User: The target is small ribosomal subunit protein bS20: MANSKSALKRIRTSERNRLRNKSYKSAVRTLMKKYLQAVEEYAASPTPENKAVVDQRMSAAYSKIDKAVKRSVLHRNNGARKKARLAKALQQVASAS

The starting antibody Fv, numbered sequentially along each chain, is: VH: QVQLVQSGAEVKKPGASVKVSCKGSGYTFTDHPMHWVRQAPGQRLEWIGEIDIELNYAYYNQKFKGRVTLTVDISASTAYMELSSLRSEDTAVYYCARENEDDEGRARVDVWGQGTLVTVSS VL: DVVMTQSPLSLPVTPGEPASISCRSSQSLELIPVNNFLNWYLQKPGQSPQLLIYGASNRFSGVPDRFSGSGSGTDFTLKISRVEAEDVGVYYCMQRFEAPRTFGQGTKVEIK

Computed backbone of the complex, before any changes:
Amino acid sequence: MANSKSALKRIRTSERNRLRNKSYKSAVRTLMKKYLQAVEEYAASPTPENKAVVDQRMSAAYSKIDKAVKRSVLHRNNGARKKARLAKALQQVASAS
Amino acid sequence: QVQLVQSGAEVKKPGASVKVSCKGSGYTFTDHPMHWVRQAPGQRLEWIGEIDIELNYAYYNQKFKGRVTLTVDISASTAYMELSSLRSEDTAVYYCARENEDDEGRARVDVWGQGTLVTVSS
Amino acid sequence: DVVMTQSPLSLPVTPGEPASISCRSSQSLELIPVNNFLNWYLQKPGQSPQLLIYGASNRFSGVPDRFSGSGSGTDFTLKISRVEAEDVGVYYCMQRFEAPRTFGQGTKVEIK
Repeated sequence: MANSKSALKRIRTSERNRLRNKSYKSAVRTLMKKYLQAVEEYAASPTPENKAVVDQRMSAAYSKIDKAVKRSVLHRNNGARKKARLAKALQQVASAS
Repeated sequence: QVQLVQSGAEVKKPGASVKVSCKGSGYTFTDHPMHWVRQAPGQRLEWIGEIDIELNYAYYNQKFKGRVTLTVDISASTAYMELSSLRSEDTAVYYCARENEDDEGRARVDVWGQGTLVTVSS
Repeated sequence: DVVMTQSPLSLPVTPGEPASISCRSSQSLELIPVNNFLNWYLQKPGQSPQLLIYGASNRFSGVPDRFSGSGSGTDFTLKISRVEAEDVGVYYCMQRFEAPRTFGQGTKVEIK
């Protein structure tokens, strides 16, 4: 195996990056789902307490999306689209009141 | 080969409901939001709504508020659009269409079903 | 709602000559520089719409080089450098910047 140490380092680096990217993508999806659940609870019962949960989970999801874009796990276009969908969900519920 | 196949034509009376199905094949169904669009005779295309299948969340055109429901059956790779309280103005061809994105994350609606004619007449 | 206005609504063309279709939106469709949420579709007689251009200027896979899109913000153009008989049909612009997604009135291209 010529140059086997360099090949093994490249394999380890590639695998570390793949796992990191998967972790970021999974966390983004989880935070988006939690936010959307909070939006639906607020739609069903529009209390200040439920709105506070929506705001808190929006901040968490936006932060994770921004970090994923900064780390090049997501393209900036994809990140912008995800944020737009989160904002749209809240707007859709608020205007339907 | 990516393909969207819709259910057959329907004839309905005013006040009834219709449920149009759209079966996707040749791709990972849950990775792509599904749009619904209609076209009344001689009119422009009109967006009804979209469902993000991965997140199981639907967005609606407020024009159809309370009359349209978008759902999916993931195990059957099938999306549904149900429109209730039908009126003669709802006579149109109804399309499902898949959303996709390029390598730079730019989204587009790229593949359309064949269309389903819904006729509402007394 | 974002209003999409197409011009002209009817466009008779001679094969081999260029054609140009304009689409204007009532608000900017640009969220990030060079990412405009504007698509162009062709609906041939008796068929479902087919995607030509997305993101204002990106040609979809399999679309001939004679089709090109340009513009940003609120003003967009679809050009056909040399019209062919198979290009007849109704052309629609569509915005997906915000809900509801909206289409232009359509431009009917016919051979004259």

Advisor: All structures and binding effects discussed here are predicted, and none is measured.

User: What happens with Y to R at position 59 and E to P at position 101, both in VH?

Advisor: The pair gives a large predicted loss, so the starting design remains the reference. There, VH Y59 lies against target K88 and A89 and hydrogen-bonds to the R85 backbone, while VH E101 forms a hydrogen bond with target N78 and a salt bridge with R81. The variant cannot be placed reliably. Adding positive charge and removing negative charge probably suits this basic surface poorly, but the two effects are not separated.

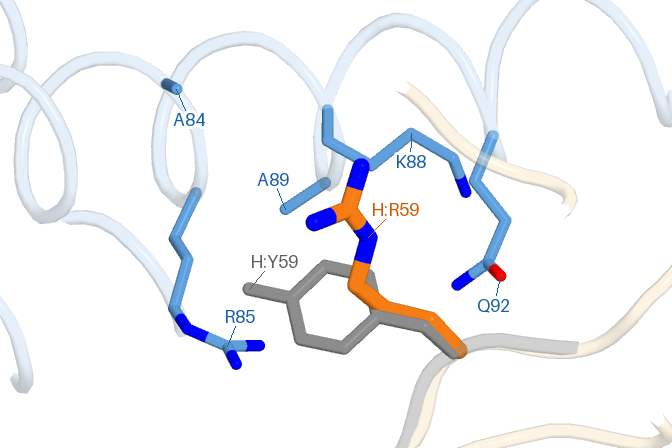
VH Y to R at position 59 is overlaid on the reference pose near target R85, K88 and A89, with the old side chain gray, the new one orange and target residues blue. Throughout, dashed lines are the polar contacts of just the one model drawn; a bond that most other predictions lack is treated as absent in the text.

User: What about Y to K at position 59 with R to K at position 106, again in VH?

Advisor: This variant is far inferior by the score and is set aside. Its binding geometry is uncertain. VH R106 only grazes target N77 in the reference, and lysine preserves its charge, so losing the aromatic ring of VH Y59 is the likelier cause.

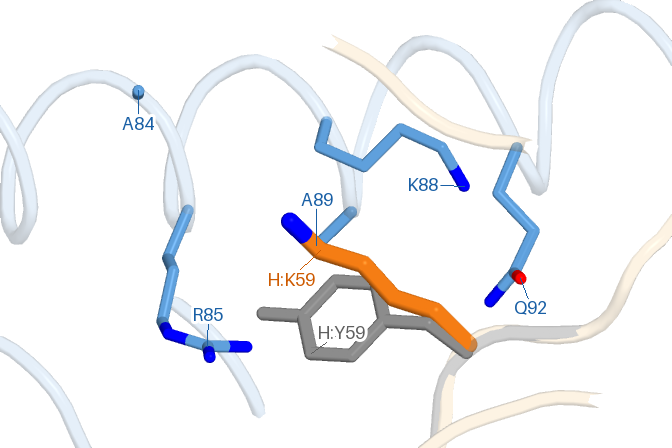
VH Y to K at position 59 is superimposed on the reference pose beside target R85, K88 and A89.

User: In VL, how do V to D at position 34, R to L at position 96 and A to I at position 99 fare?

Advisor: They bring a large predicted gain, and all three enter the reference. VL R96 sits near target R85, so a neutral leucine plausibly relieves repulsion, even without a stable contact of its own. VL I99 keeps the packing against target K88 and adds a backbone hydrogen bond to it, while VL D34 gives up a faint contact with target R76. Elsewhere, contacts with target N77, N78 and R85 appear, and VH Y57 loses its hydrogen bond to target E40. No single mutation can take the credit.

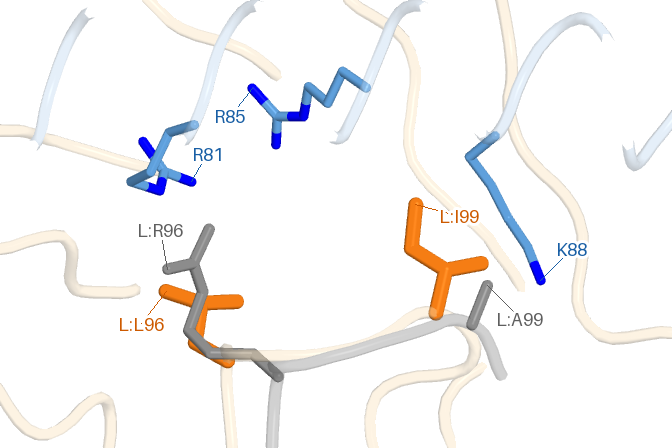
VL A to I at position 99 and R to L at position 96 appear with target R81, R85 and K88.

User: Suppose VH takes Y to F at position 57, E to I at position 101 and D to E at position 102.

Advisor: Predicted affinity decreases sharply, and the reference stands. VH F57 preserves the tyrosine's packing against target L36, E40 and A89, and VH E102 loses only a marginal contact with target N78. VH I101, however, forfeits both the hydrogen bond to target N78 and the salt bridge to R81. That looks like the main cost, although other contacts with target H75, N77 and R81 also disappear.

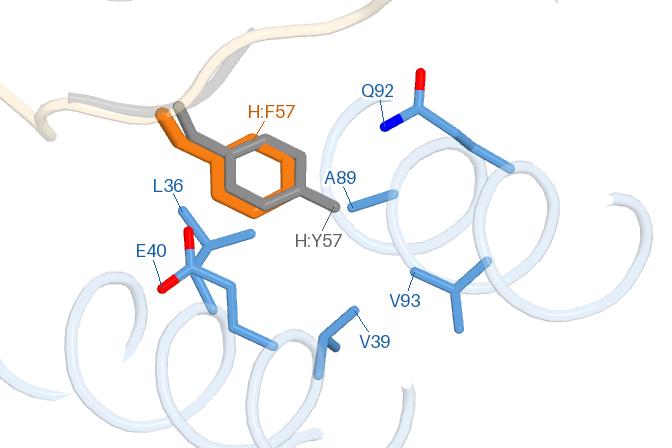
VH Y to F at position 57 is shown with target L36, E40 and A89.

User: And D to H at position 102 of VH, alone?

Advisor: It is inferior by the score and is not kept. VH H102 turns a glancing contact with target N78 into a backbone hydrogen bond, and VH Y57 regains its bond to target E40. But VH E101 loses its bond to target N78, and VH E104 no longer rests against target H75. The disturbance to CDR-H3 may outweigh the additions.

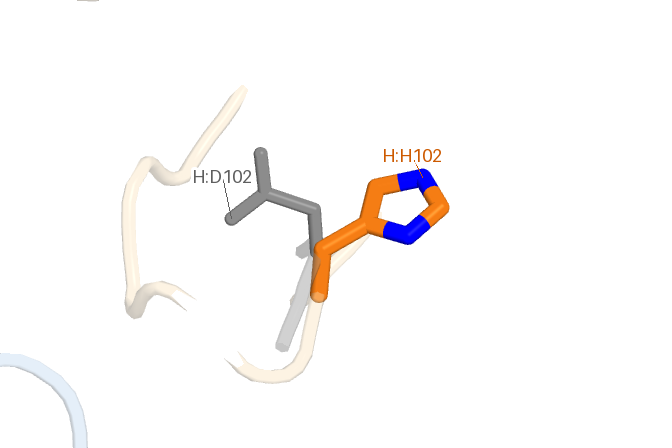
VH D to H at position 102 is shown with no target residue close enough to draw.

User: What does P to Q at position 33 of VH do?

Advisor: Predicted affinity is essentially unchanged, as is the reference. The proline in CDR-H1 only brushes target R85, whereas glutamine hydrogen-bonds to it. A new bond can bring little when it merely replaces bonds to water, which may be the case here.

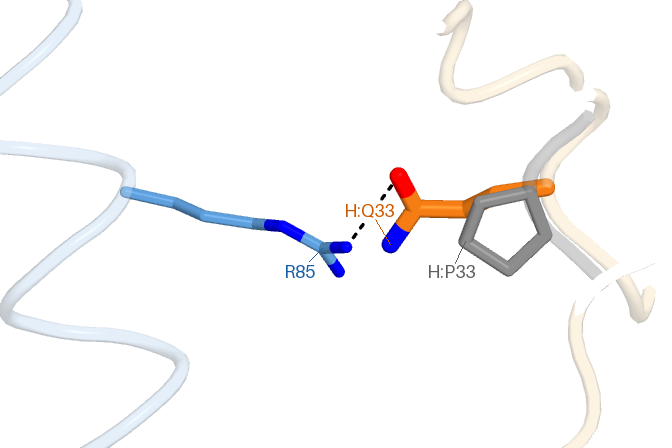
VH P to Q at position 33 is drawn beside target R85.

User: How about E to R at position 104 of VH with F to W at position 37 of VL?

Advisor: The combination is superior by the score and becomes the reference. The larger ring of VL W37 reaches target N77 while keeping the packing against R81. VH R104 retains the backbone hydrogen bond to target N77 and exchanges packing against H75 for another backbone bond. These additions may offset two losses, the VH E101 salt bridge to target R81 and the VH G105 backbone bond to target N78. Which mutation matters more is unresolved.

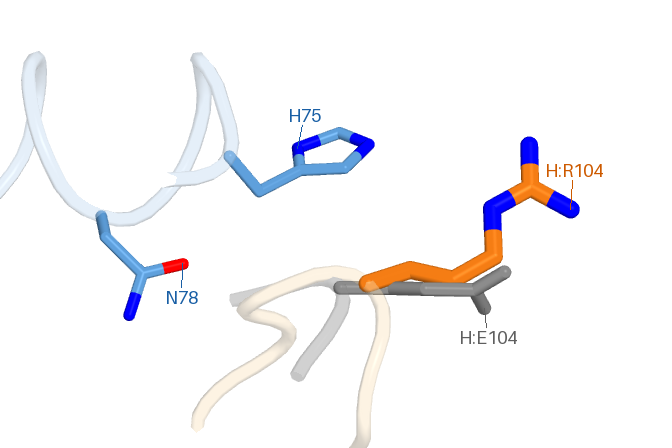
VH E to R at position 104 appears with target H75 and N78.

User: What follows from E to Y at position 99 and G to H at position 105 in VH, plus L to Y at position 31 in VL?

Advisor: A predicted loss follows, so none is retained. VH E99 forms salt bridges with target R81 and R85, whereas tyrosine offers only packing and a hydrogen bond to R81. VH H105 gains contacts with target H75, N78 and R81, and VL Y31 meets target A80 as leucine does. Other contacts shift both ways, but losing the double charge pairing is a plausible explanation.

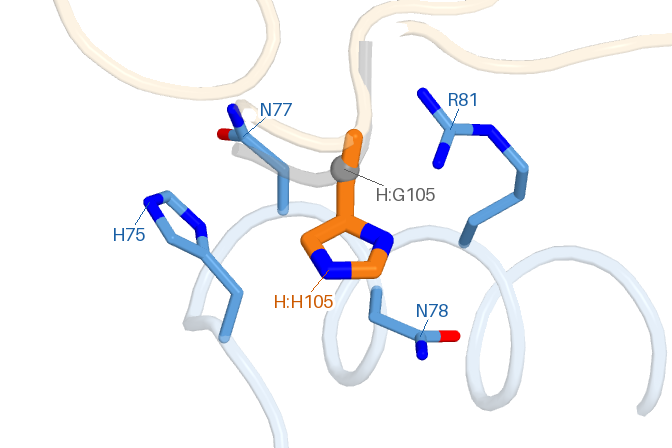
VH G to H at position 105 is shown among target H75, N77, N78 and R81.

User: Consider E to D at position 54, R to L at position 104 and G to S at position 105, all in VH.

Advisor: That set is far inferior by the score and is dropped. VH D54 preserves the salt bridge with target R29, and VH S105 settles against target N77. VH L104 lacks the backbone bonds to target H75 and N77. VH E101 also trades its bond to target N78 for a salt bridge to R85, and VH A107 leaves target R81. This suggests a change in CDR-H3 shape, which either loop mutation could cause.

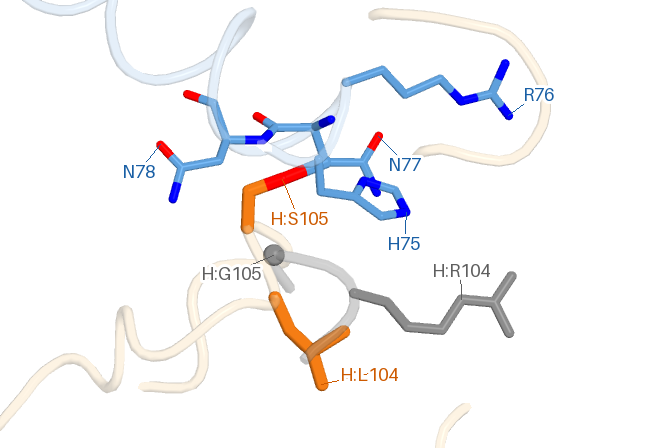
VH G to S at position 105 and R to L at position 104 are drawn with target H75, R76, N77 and N78.

User: What of R to S at position 104 in VH, with L to S at position 31 and W to R at position 37 in VL?

Advisor: Predicted affinity decreases steeply, leaving the reference in place. No dependable arrangement of the complex emerges. The mutations remove the side chains that VL L31 and W37 set against target A80, N77 and R81, and alter the VH residue whose backbone binds target H75 and N77. Lost packing and a new positive charge near target R81 are reasonable suspects.

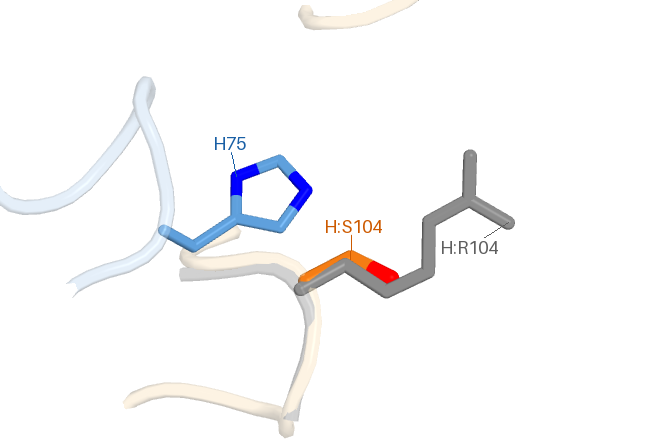
VH R to S at position 104 is overlaid on the reference pose near target H75.

User: And R to N at position 104 of VH with I to Q at position 99 of VL?

Advisor: The variant is level with the reference by the score and does not replace it. VH N104 keeps both backbone bonds and adds packing against target H75, while VL Q99 reproduces the isoleucine's contacts with target K88. Bonds made through the backbone may explain why such different side chains fit.

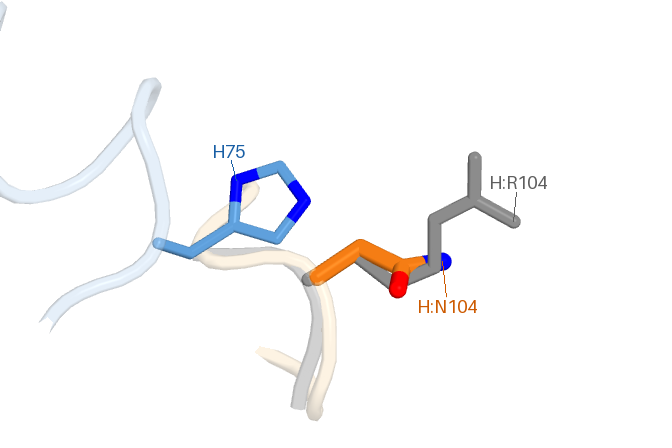
VH R to N at position 104 is shown next to target H75.

User: How does Y to I at position 57 of VH do alongside N to L at position 35 and I to D at position 99 of VL?

Advisor: It produces a large predicted loss, and the reference holds. Without a trustworthy pose, only the old contacts offer clues. VH Y57 covers target L36, E40 and A89, VL N35 hydrogen-bonds to target N77, and VL I99 contacts target K88. Isoleucine lacks the broad ring and leucine lacks the amide, but any of the three mutations could contribute.

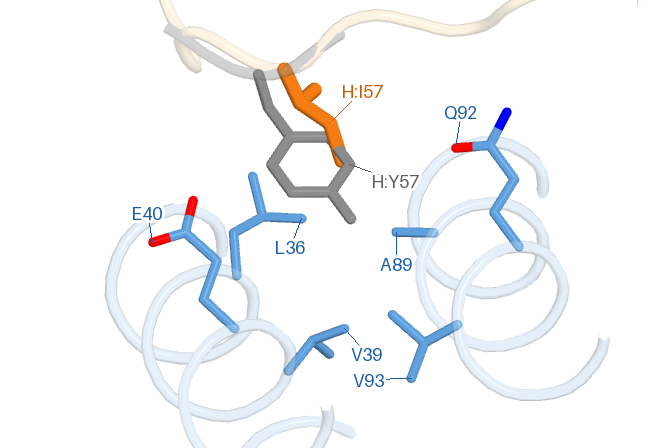
VH Y to I at position 57 appears with target L36, E40 and A89.

User: What if VH takes R to E at position 104 and VL takes I to L at position 32?

Advisor: There is no clear predicted change, so neither is adopted. VH E104 keeps the backbone bond to target N77 but not to H75, while VL L32 extends its packing from target R76 to N77 and A80. Either the effects cancel, or charge at VH position 104 matters little.

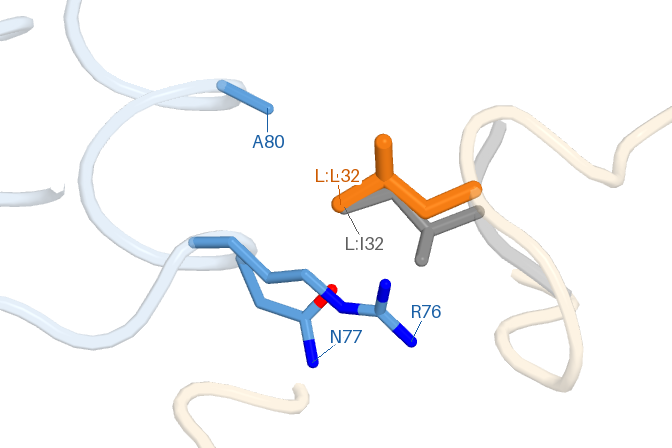
VL I to L at position 32 is drawn with target R76, N77 and A80.

User: What comes of R to Q at position 106 of VH?

Advisor: Predicted affinity holds steady, and the reference keeps its arginine. Both side chains only skim target N77, which fits a peripheral role. Added packing between VL I32 and target A80 brings no evident benefit.

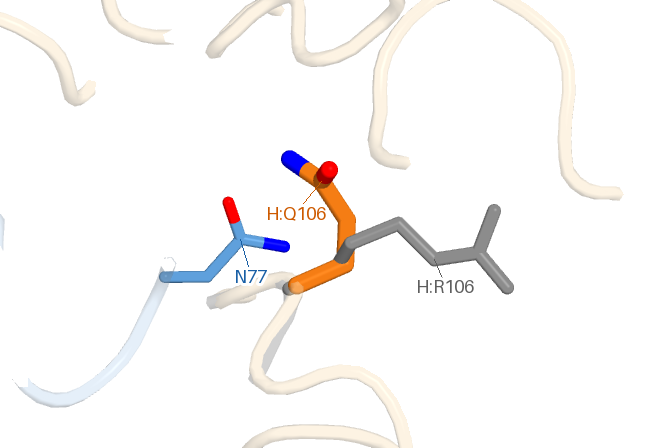
VH R to Q at position 106 is shown beside target N77.

User: How about W to L at position 37 of VL?

Advisor: Predicted affinity increases, and this variant becomes the reference. VL L37 stays against target R81 but gives up N77. Meanwhile, VL L31 gains packing against target R81, and VL E98 forms a salt bridge with target K88. The gain belongs to this one mutation, perhaps because a smaller hydrophobic side chain lets the VL loops settle more closely.

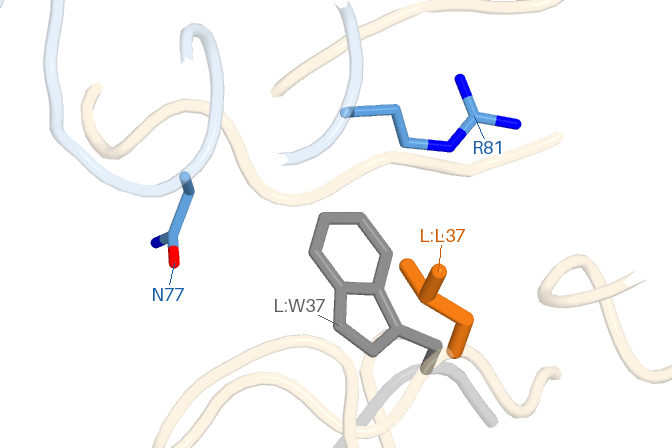
VL W to L at position 37 appears with target N77 and R81.

User: And N to G at position 56 of VH?

Advisor: The trial is about even by the score, so the asparagine stays. Neither residue makes a lasting target contact, although the neighbouring CDR-H2 residues do.

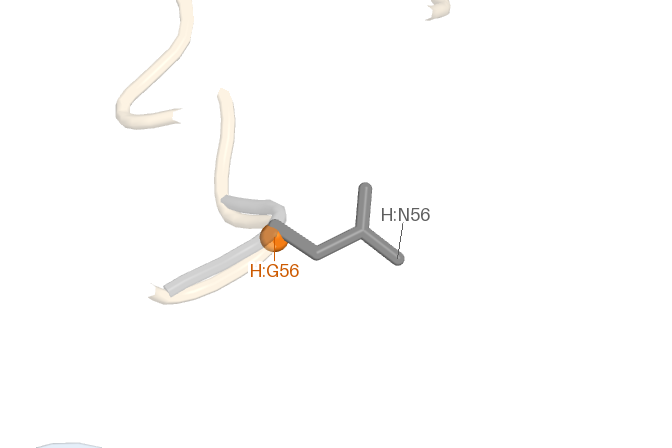
VH N to G at position 56 is shown without target residues, as none lies near enough.

User: What does I to D at position 99 of VL do by itself?

Advisor: It leaves predicted affinity about the same and is not carried forward. VL D99 still lies against target K88 and gains a salt bridge to R85, but VH E99 loses its own bridge to that arginine, and contacts around target R81 reshuffle. One acid seems to substitute for another. This tolerance suggests that the earlier large loss involving VL D99 owes more to VH I57 or VL L35, though the reference differs between those trials.

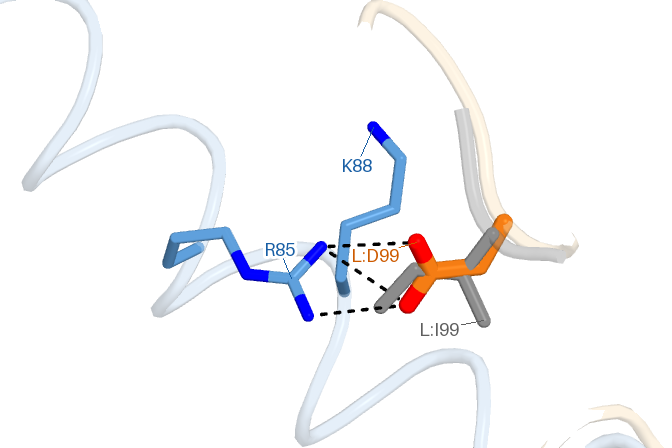
VL I to D at position 99 is drawn with target R85 and K88.

User: Which design ranks highest overall?

Advisor: It carries E to R at position 104 in VH, and V to D at position 34, F to L at position 37, R to L at position 96 and A to I at position 99 in VL. It is far superior to the start by the score, and its interface is predicted with confidence.

Its sequence is: VH: QVQLVQSGAEVKKPGASVKVSCKGSGYTFTDHPMHWVRQAPGQRLEWIGEIDIELNYAYYNQKFKGRVTLTVDISASTAYMELSSLRSEDTAVYYCARENEDDRGRARVDVWGQGTLVTVSS VL: DVVMTQSPLSLPVTPGEPASISCRSSQSLELIPDNNLLNWYLQKPGQSPQLLIYGASNRFSGVPDRFSGSGSGTDFTLKISRVEAEDVGVYYCMQLFEIPRTFGQGTKVEIK

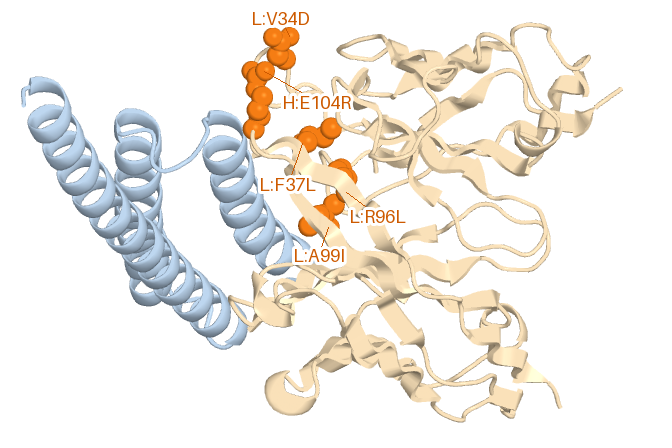
The whole final complex shows the target in pale blue and the binder in pale orange, with side chains that differ from the start as orange spheres.

User: What does this target want from a binder?

Advisor: The predictions favor acids facing its arginines: VH E50 and E99 at target R85, VH E99 also at target R81, and VH E54 at target R29. They favor hydrophobic and aromatic cover from CDR-H2, with VH L55 on target M32, K33 and L36, VH Y57 on target L36, E40 and A89, and VH Y59 on target R85, K88 and A89. Hydrogen bonds link VH E101 to target N78, VL N35 to target N77, and the backbone at VH position 104 to target H75 and N77. Aliphatic VL L31, I32 and L37 cover target R76, N77, A80 and R81, with leucine preferred to tryptophan at VL position 37.

The predictions argue against positive charge at VH position 59 or VL positions 37 and 96, and against removing the acids at VH positions 99 and 101 or the ring at VH position 57, though these lessons come from combined mutations. VH positions 33, 56 and 106 and VL position 99 each tolerate some change, and an extra polar contact alone does not ensure a predicted gain.